# A nanobody against CyaY from Histophilus somni

The starting design was a 124-residue nanobody modelled against a strand-rich face of CyaY, an iron-sulfur cluster assembly protein. All structures and effects on binding came from prediction, and none was measured.

Target sequence: MNIAEYHQNIEQVWLQIEEQLEEQGCDVDCDTQGSVFTITFADRSQIVVNKQEPLLELWLASKAGGFHFAFKNNQWIAQDGKLFWQCLEQACLAHGEQVSFS

Starting nanobody: QVQLQESGGGLVQAGGSLRLSCATSTHLSDINAIAWFRQAPGKEREFVAVLMLIVDGADYANSVKNRFTISRDNAKNTVYLQMNSLKPEDTAVYYCAAIRKPGFSAFEEDYDNWGQGTQVTVSS

Numbering is sequential along each chain, not by an antibody scheme. In CDR2, Val55 nestled against the target's Ile47, Val48, Ala61 and Ser62 and shared a backbone hydrogen bond with its Lys63. Met52 covered CyaY's Ala61 and Gly65, while Asp59 lay against its Gly66 and hydrogen-bonded to its His68. In CDR3, Pro102 met the target's Val36, Phe104 its Trp59 and Ala61, Ala106 its Trp59, and Phe107 its Gln52 and Leu55.

Each nanobody mutant was compared with the parent, the best design up to that point, and only improvements were carried forward.

## Asp56Ser and Asp59Tyr

With serine in place of Asp56 and tyrosine in place of Asp59, the mutant was predicted to bind more loosely than the parent. It could not be placed reliably. Losing the Asp59 hydrogen bond to CyaY's His68 may have mattered, as may removing negative charge near its Lys63.

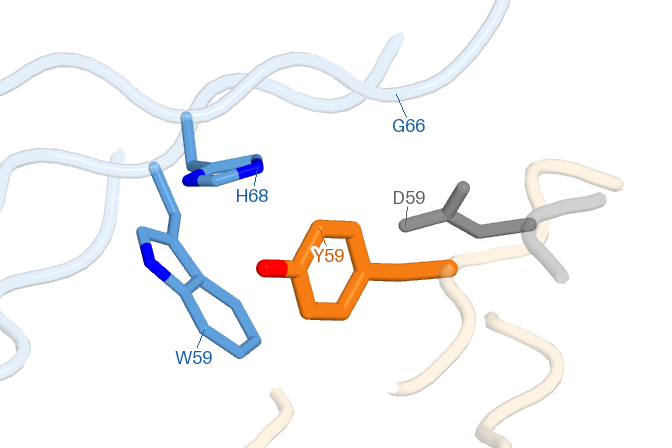
Tyrosine (orange) in place of Asp59 (gray), with the target's Trp59, Gly66 and His68 (blue). In every panel, a dashed line is a polar contact in that particular model; only those that persist from model to model count as bonds in the text.

## Asp56His and Gly103Gln

Histidine in place of Asp56 and glutamine in place of Gly103 were expected to weaken binding greatly. No dependable pose emerged. Asp56 had only grazed the target's Lys63, and Gly103 its Val36 and Val48, so contacts explained little.

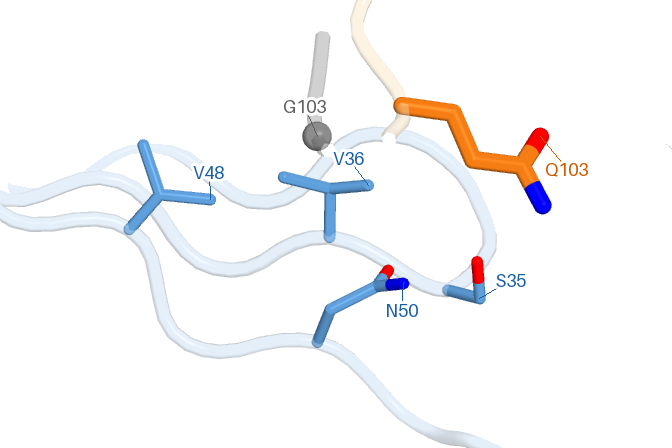
Glutamine in place of Gly103, with CyaY's Ser35, Val36, Val48 and Asn50.

## Ile54His and Ala58Ser

Given histidine in place of Ile54 and serine in place of Ala58, predicted recognition continued about unaltered. Both positions stayed peripheral, the first near the target's Gln46 and the second near its Gly65 and Gly66, which may explain the tolerance. Val55 gained contact with CyaY's Gln46, but the parent was kept.

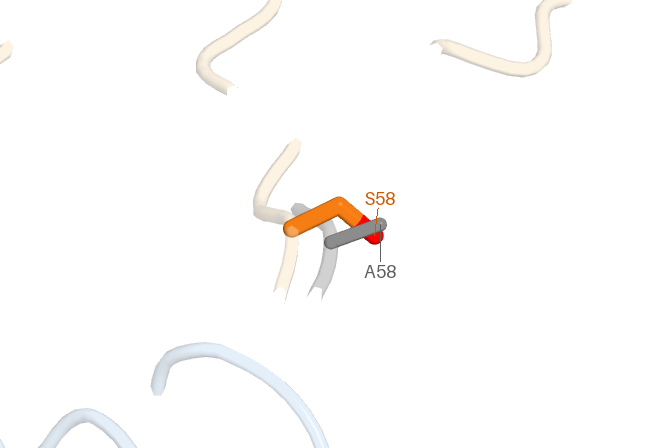
Serine in place of Ala58, with no target residue close enough to draw.

## Gly57Ala and Ser105Ala

Alanine in place of both Gly57 and Ser105 left a weaker predicted binder. Its position was uncertain. Gly57 had brushed the target's Ser62 and Lys63, and Ser105 its Gln52 and Trp59. Glycine permits backbone angles that alanine disfavors, so loop strain was one possible cause.

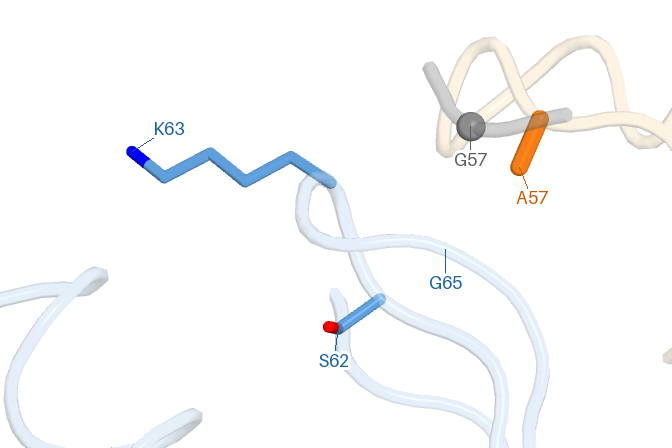
Alanine in place of Gly57, with CyaY's Ser62, Lys63 and Gly65.

## Val55Gln and Pro102Tyr

The mutant with glutamine in place of Val55 and tyrosine in place of Pro102 was modelled as a far looser binder. It had no trustworthy placement. Glutamine brought a long polar side chain to valine's snug, largely nonpolar site, while tyrosine removed the rigid ring beside the target's Val36. Either could have been responsible.

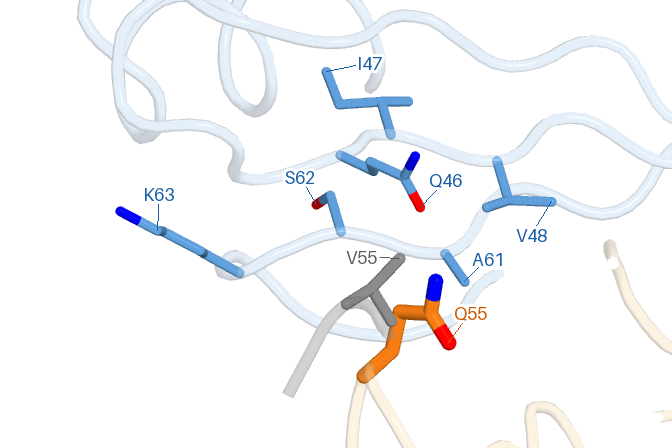
Glutamine in place of Val55, with CyaY's Gln46, Ile47, Val48 and Ala61 to Lys63.

## Met52Phe and Val55Tyr

Phenylalanine in place of Met52 and tyrosine in place of Val55 were predicted to weaken binding. The arrangement of the complex became doubtful. Both original residues had touched the target's Ala61, where aromatic rings may have been too bulky.

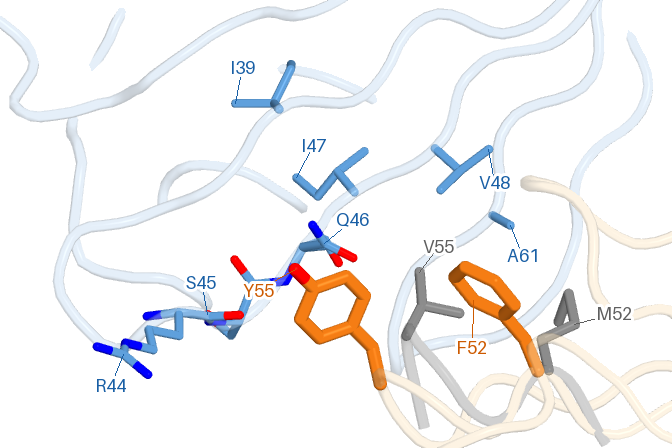
Tyrosine in place of Val55 and phenylalanine in place of Met52, laid onto the parent's pose, near CyaY's Gln46, Ile47, Val48 and Ala61.

## Gly57Ala and Phe107Leu

With alanine in place of Gly57 and leucine in place of Phe107, computed recognition deteriorated. No pose was convincing. Leucine offered less surface than the ring that had met the target's Gln52 and Leu55, but the recurrence of Ala57 in a weaker mutant cast suspicion on that mutation.

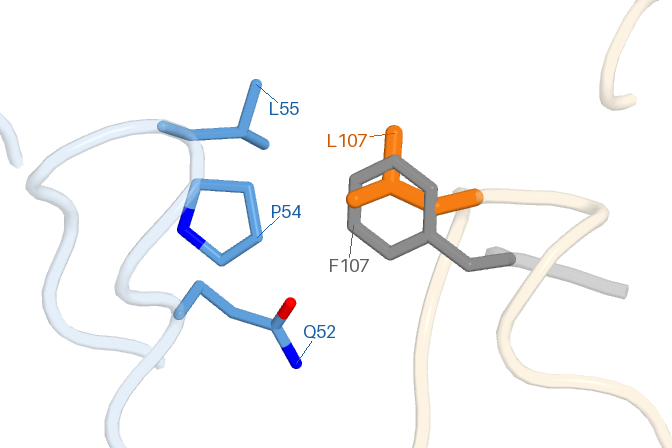
Leucine in place of Phe107, with CyaY's Gln52, Pro54 and Leu55.

## Val55Phe and Phe104Gly

Phenylalanine in place of Val55 and glycine in place of Phe104 gave a much weaker predicted binder. It could not be positioned with confidence. The pair probably crowded the valine site while stripping cover from the target's Trp59 and Ala61.

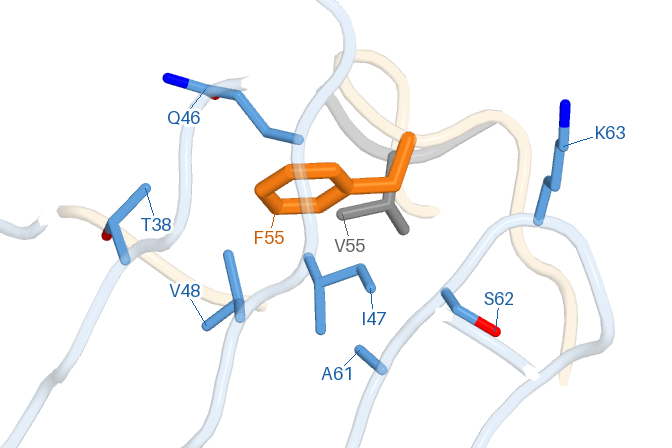
Phenylalanine in place of Val55, laid onto the parent's pose, among CyaY's Thr38, Gln46 to Val48 and Ala61 to Lys63.

## Ile54Glu and Val55Asn

Bearing glutamate in place of Ile54 and asparagine in place of Val55, the mutant was computed to bind far more loosely. Its pose was unresolved. Asparagine is close to valine in size, hinting that polarity was unwelcome beside the target's Ile47 and Val48, though the new charge could also have contributed.

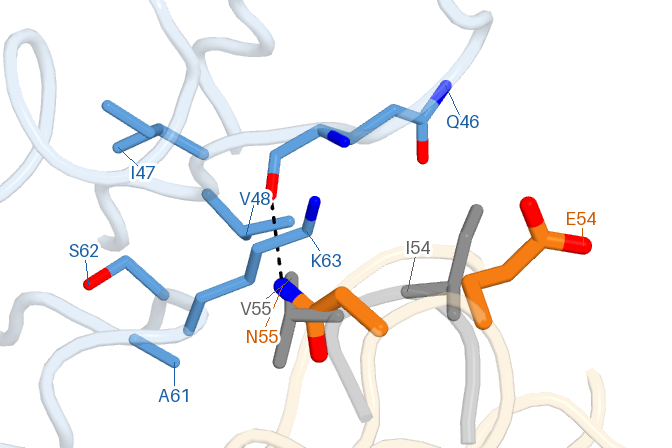
Asparagine in place of Val55 and glutamate in place of Ile54, with CyaY's Gln46 to Val48 and Ala61 to Lys63.

## Ile54Pro

Proline in place of Ile54 was expected to improve binding, and this mutant became the parent. The proline only skimmed the target's Gln46, but Val55 now pressed against that glutamine, and the Phe104 backbone gained a hydrogen bond to CyaY's Gln52. The benefit therefore seemed indirect, perhaps a small adjustment in how the loops sat.

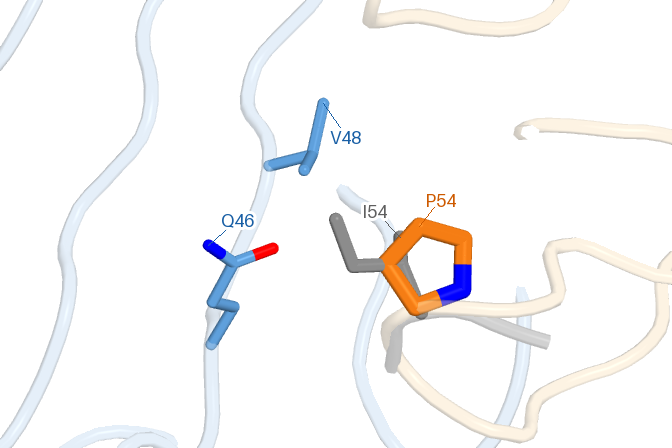
Proline in place of Ile54, with CyaY's Gln46 and Val48.

## Gly103Leu and Phe107Leu

With leucine in place of both Gly103 and Phe107, predicted recognition improved, and both mutations were carried forward. Leu103 rested on the target's Asn50, which glycine had scarcely reached, and Phe104 gained contact with its Val48. The parent's Phe107 had covered CyaY's Gln52, Pro54 and Leu55, whereas Leu107 held only that proline. An aromatic ring was apparently dispensable here.

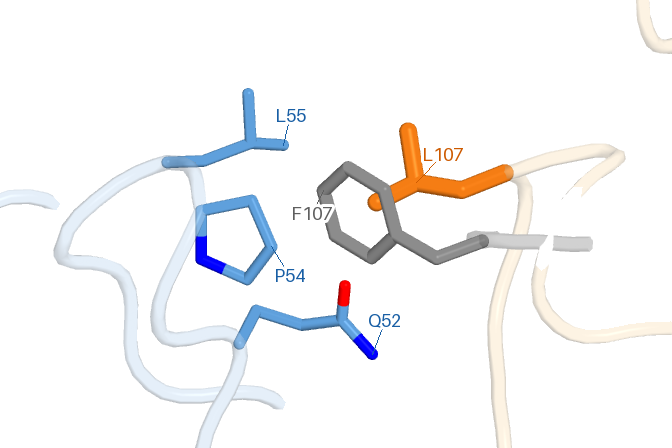
Leucine in place of Phe107, with CyaY's Gln52, Pro54 and Leu55.

## Met52Asn and Pro54Arg

Asparagine in place of Met52 and arginine in place of the nanobody's Pro54 produced a much weaker modelled binder. No reliable pose was found. Short, polar asparagine probably could not match methionine's cover of the target's Trp59, Ala61 and Gly65, while arginine added bulk and charge near its Gln46.

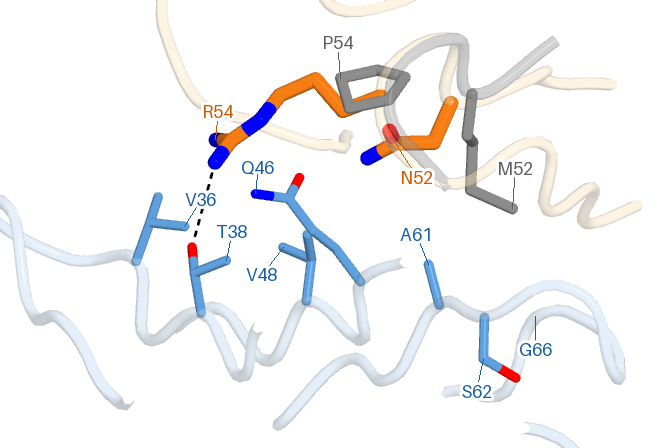
Asparagine in place of Met52 and arginine in place of Pro54, with CyaY residues including Gln46, Val48, Ala61 and Gly66.

## Leu103Ile and Ala106Arg

The mutant with isoleucine in place of Leu103 and arginine in place of Ala106 was predicted to bind more tightly, and became the parent. Ile103 loosened its hold on the target's Asn50. Arg106 kept alanine's contact with CyaY's Trp59 and also reached its His68, adding a hydrogen bond. Arginine stacks well on aromatic rings and was the likelier contributor, although it was not tested alone.

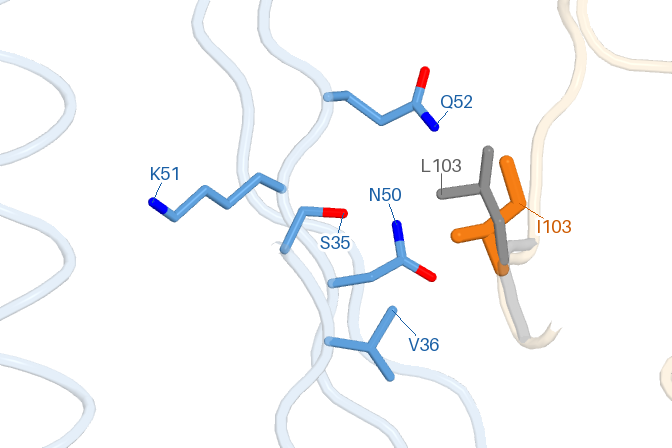
Isoleucine in place of Leu103, with CyaY's Ser35, Val36 and Asn50 to Gln52.

## Asp56Ser and Ser105Pro

Serine in place of Asp56 and proline in place of Ser105 were expected to weaken binding sharply. The placement became unreliable, though both residues had made only light contact. Lost charge near the target's Lys63, or a constrained backbone near its Gln52, might have been the cause.

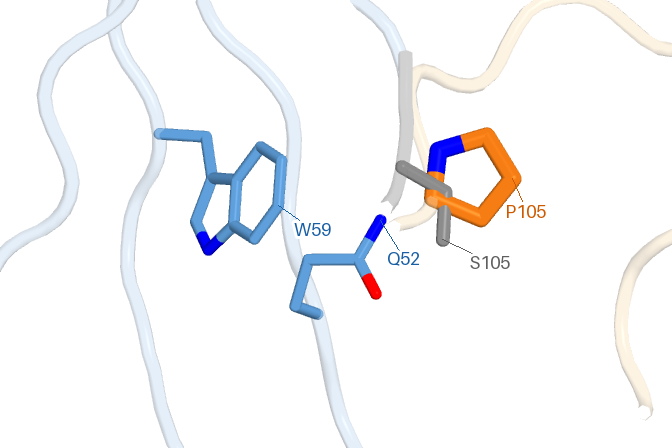
Proline in place of Ser105, with CyaY's Gln52 and Trp59.

## Pro54Thr and Ile103Gly

Given threonine in place of the nanobody's Pro54 and glycine in place of Ile103, computed recognition improved, and this mutant became the parent. Thr54 still only grazed the target's Gln46, and the restored Gly103 its Val36 and Asn50. These contacts did not explain the gain, but neither proline at 54 nor a side chain at 103 appeared essential.

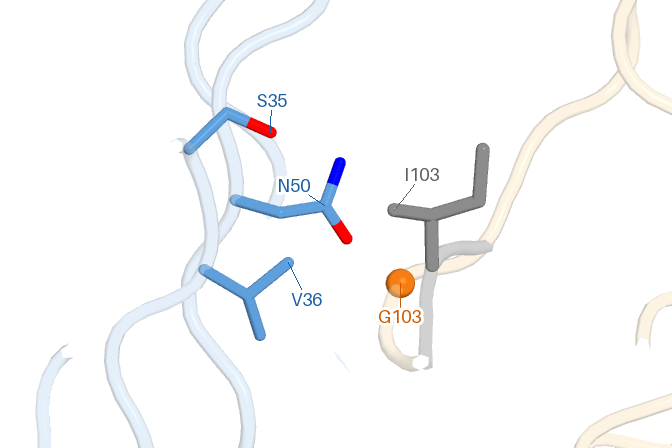
Glycine in place of Ile103, with CyaY's Ser35, Val36 and Asn50.

## Asp56Ala and Gly57Thr

Alanine in place of Asp56 and threonine in place of Gly57 left a far weaker predicted binder. Its pose was uncertain. Both residues had lain lightly against the target's Lys63, and changing them may have distorted the loop that presented Val55.

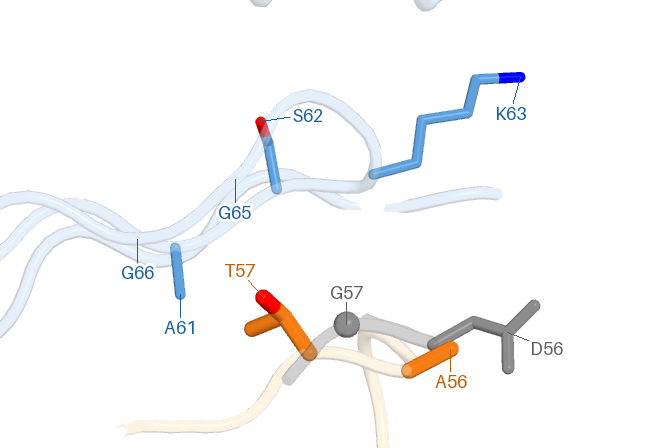
Threonine in place of Gly57 and alanine in place of Asp56, with CyaY's Ala61 to Lys63, Gly65 and Gly66.

## Asp56Thr and Pro102Arg

With threonine in place of Asp56 and arginine in place of Pro102, the mutant was modelled as a far looser binder. No credible placement emerged. A flexible, charged side chain may have been a poor partner for the target's Val36, but the loss of Asp56 confounded that reading.

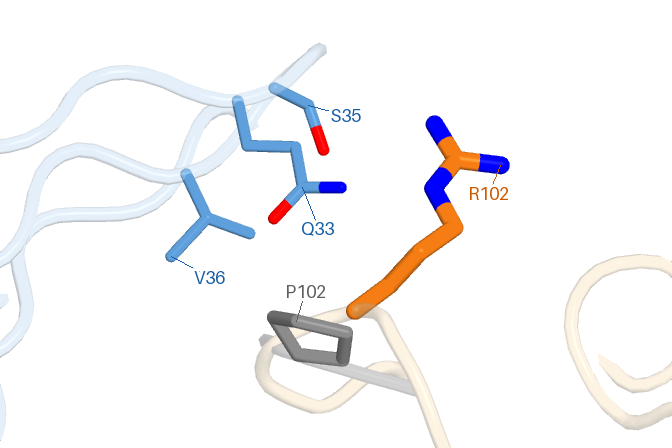
Arginine in place of Pro102, with CyaY's Gln33, Ser35 and Val36.

## The final design

The best design carried threonine in place of Ile54, arginine in place of Ala106 and leucine in place of Phe107. It was predicted to bind far better than the starting nanobody, with a confidently modelled interface.

Final nanobody: QVQLQESGGGLVQAGGSLRLSCATSTHLSDINAIAWFRQAPGKEREFVAVLMLTVDGADYANSVKNRFTISRDNAKNTVYLQMNSLKPEDTAVYYCAAIRKPGFSRLEEDYDNWGQGTQVTVSS

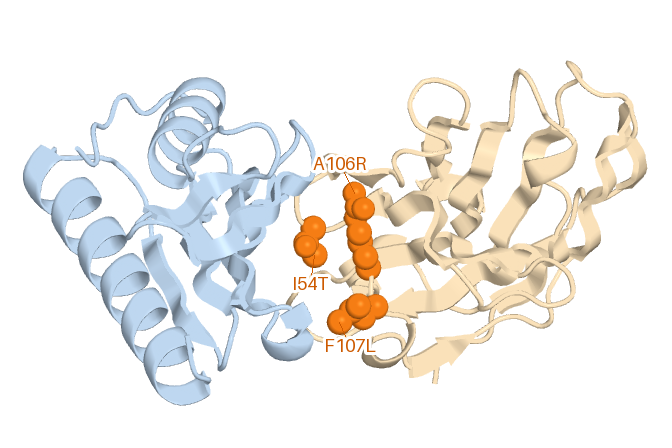
The final complex, with CyaY pale blue, the nanobody pale orange and side chains differing from the start as orange spheres.

## What the predictions favor against CyaY

In CDR2, the predictions favor compact, nonpolar Val55, seated against the target's Gln46 to Val48, Ala61 and Ser62 and backbone-bonded to its Lys63. They also favor keeping flexible, hydrophobic Met52 over CyaY's Ala61 and Gly65, and Asp59 as a hydrogen-bond partner for its His68. Peripheral position 54 accepted several uncharged residues.

In CDR3, they favor rigid Pro102 on the target's Val36, and aromatic Phe104 on its Val48 and Ala61, with backbone hydrogen bonds to its Asn50 and Gln52. In the final model, the small polar Ser105 also bonded to CyaY's Gln52, the long Arg106 lay across its Trp59 and His68 without the earlier hydrogen bond, and the aliphatic Leu107 covered its Gln52, Pro54 and Leu55.

The predictions disfavor polar or aromatic residues at nanobody position 55, charge at 54, and replacing Met52, Asp56, Gly57 or Pro102. Every mutant altering Asp56 or Gly57 fared worse despite their light contacts. Each of these warnings rests on paired mutations, so individual blame remains an inference.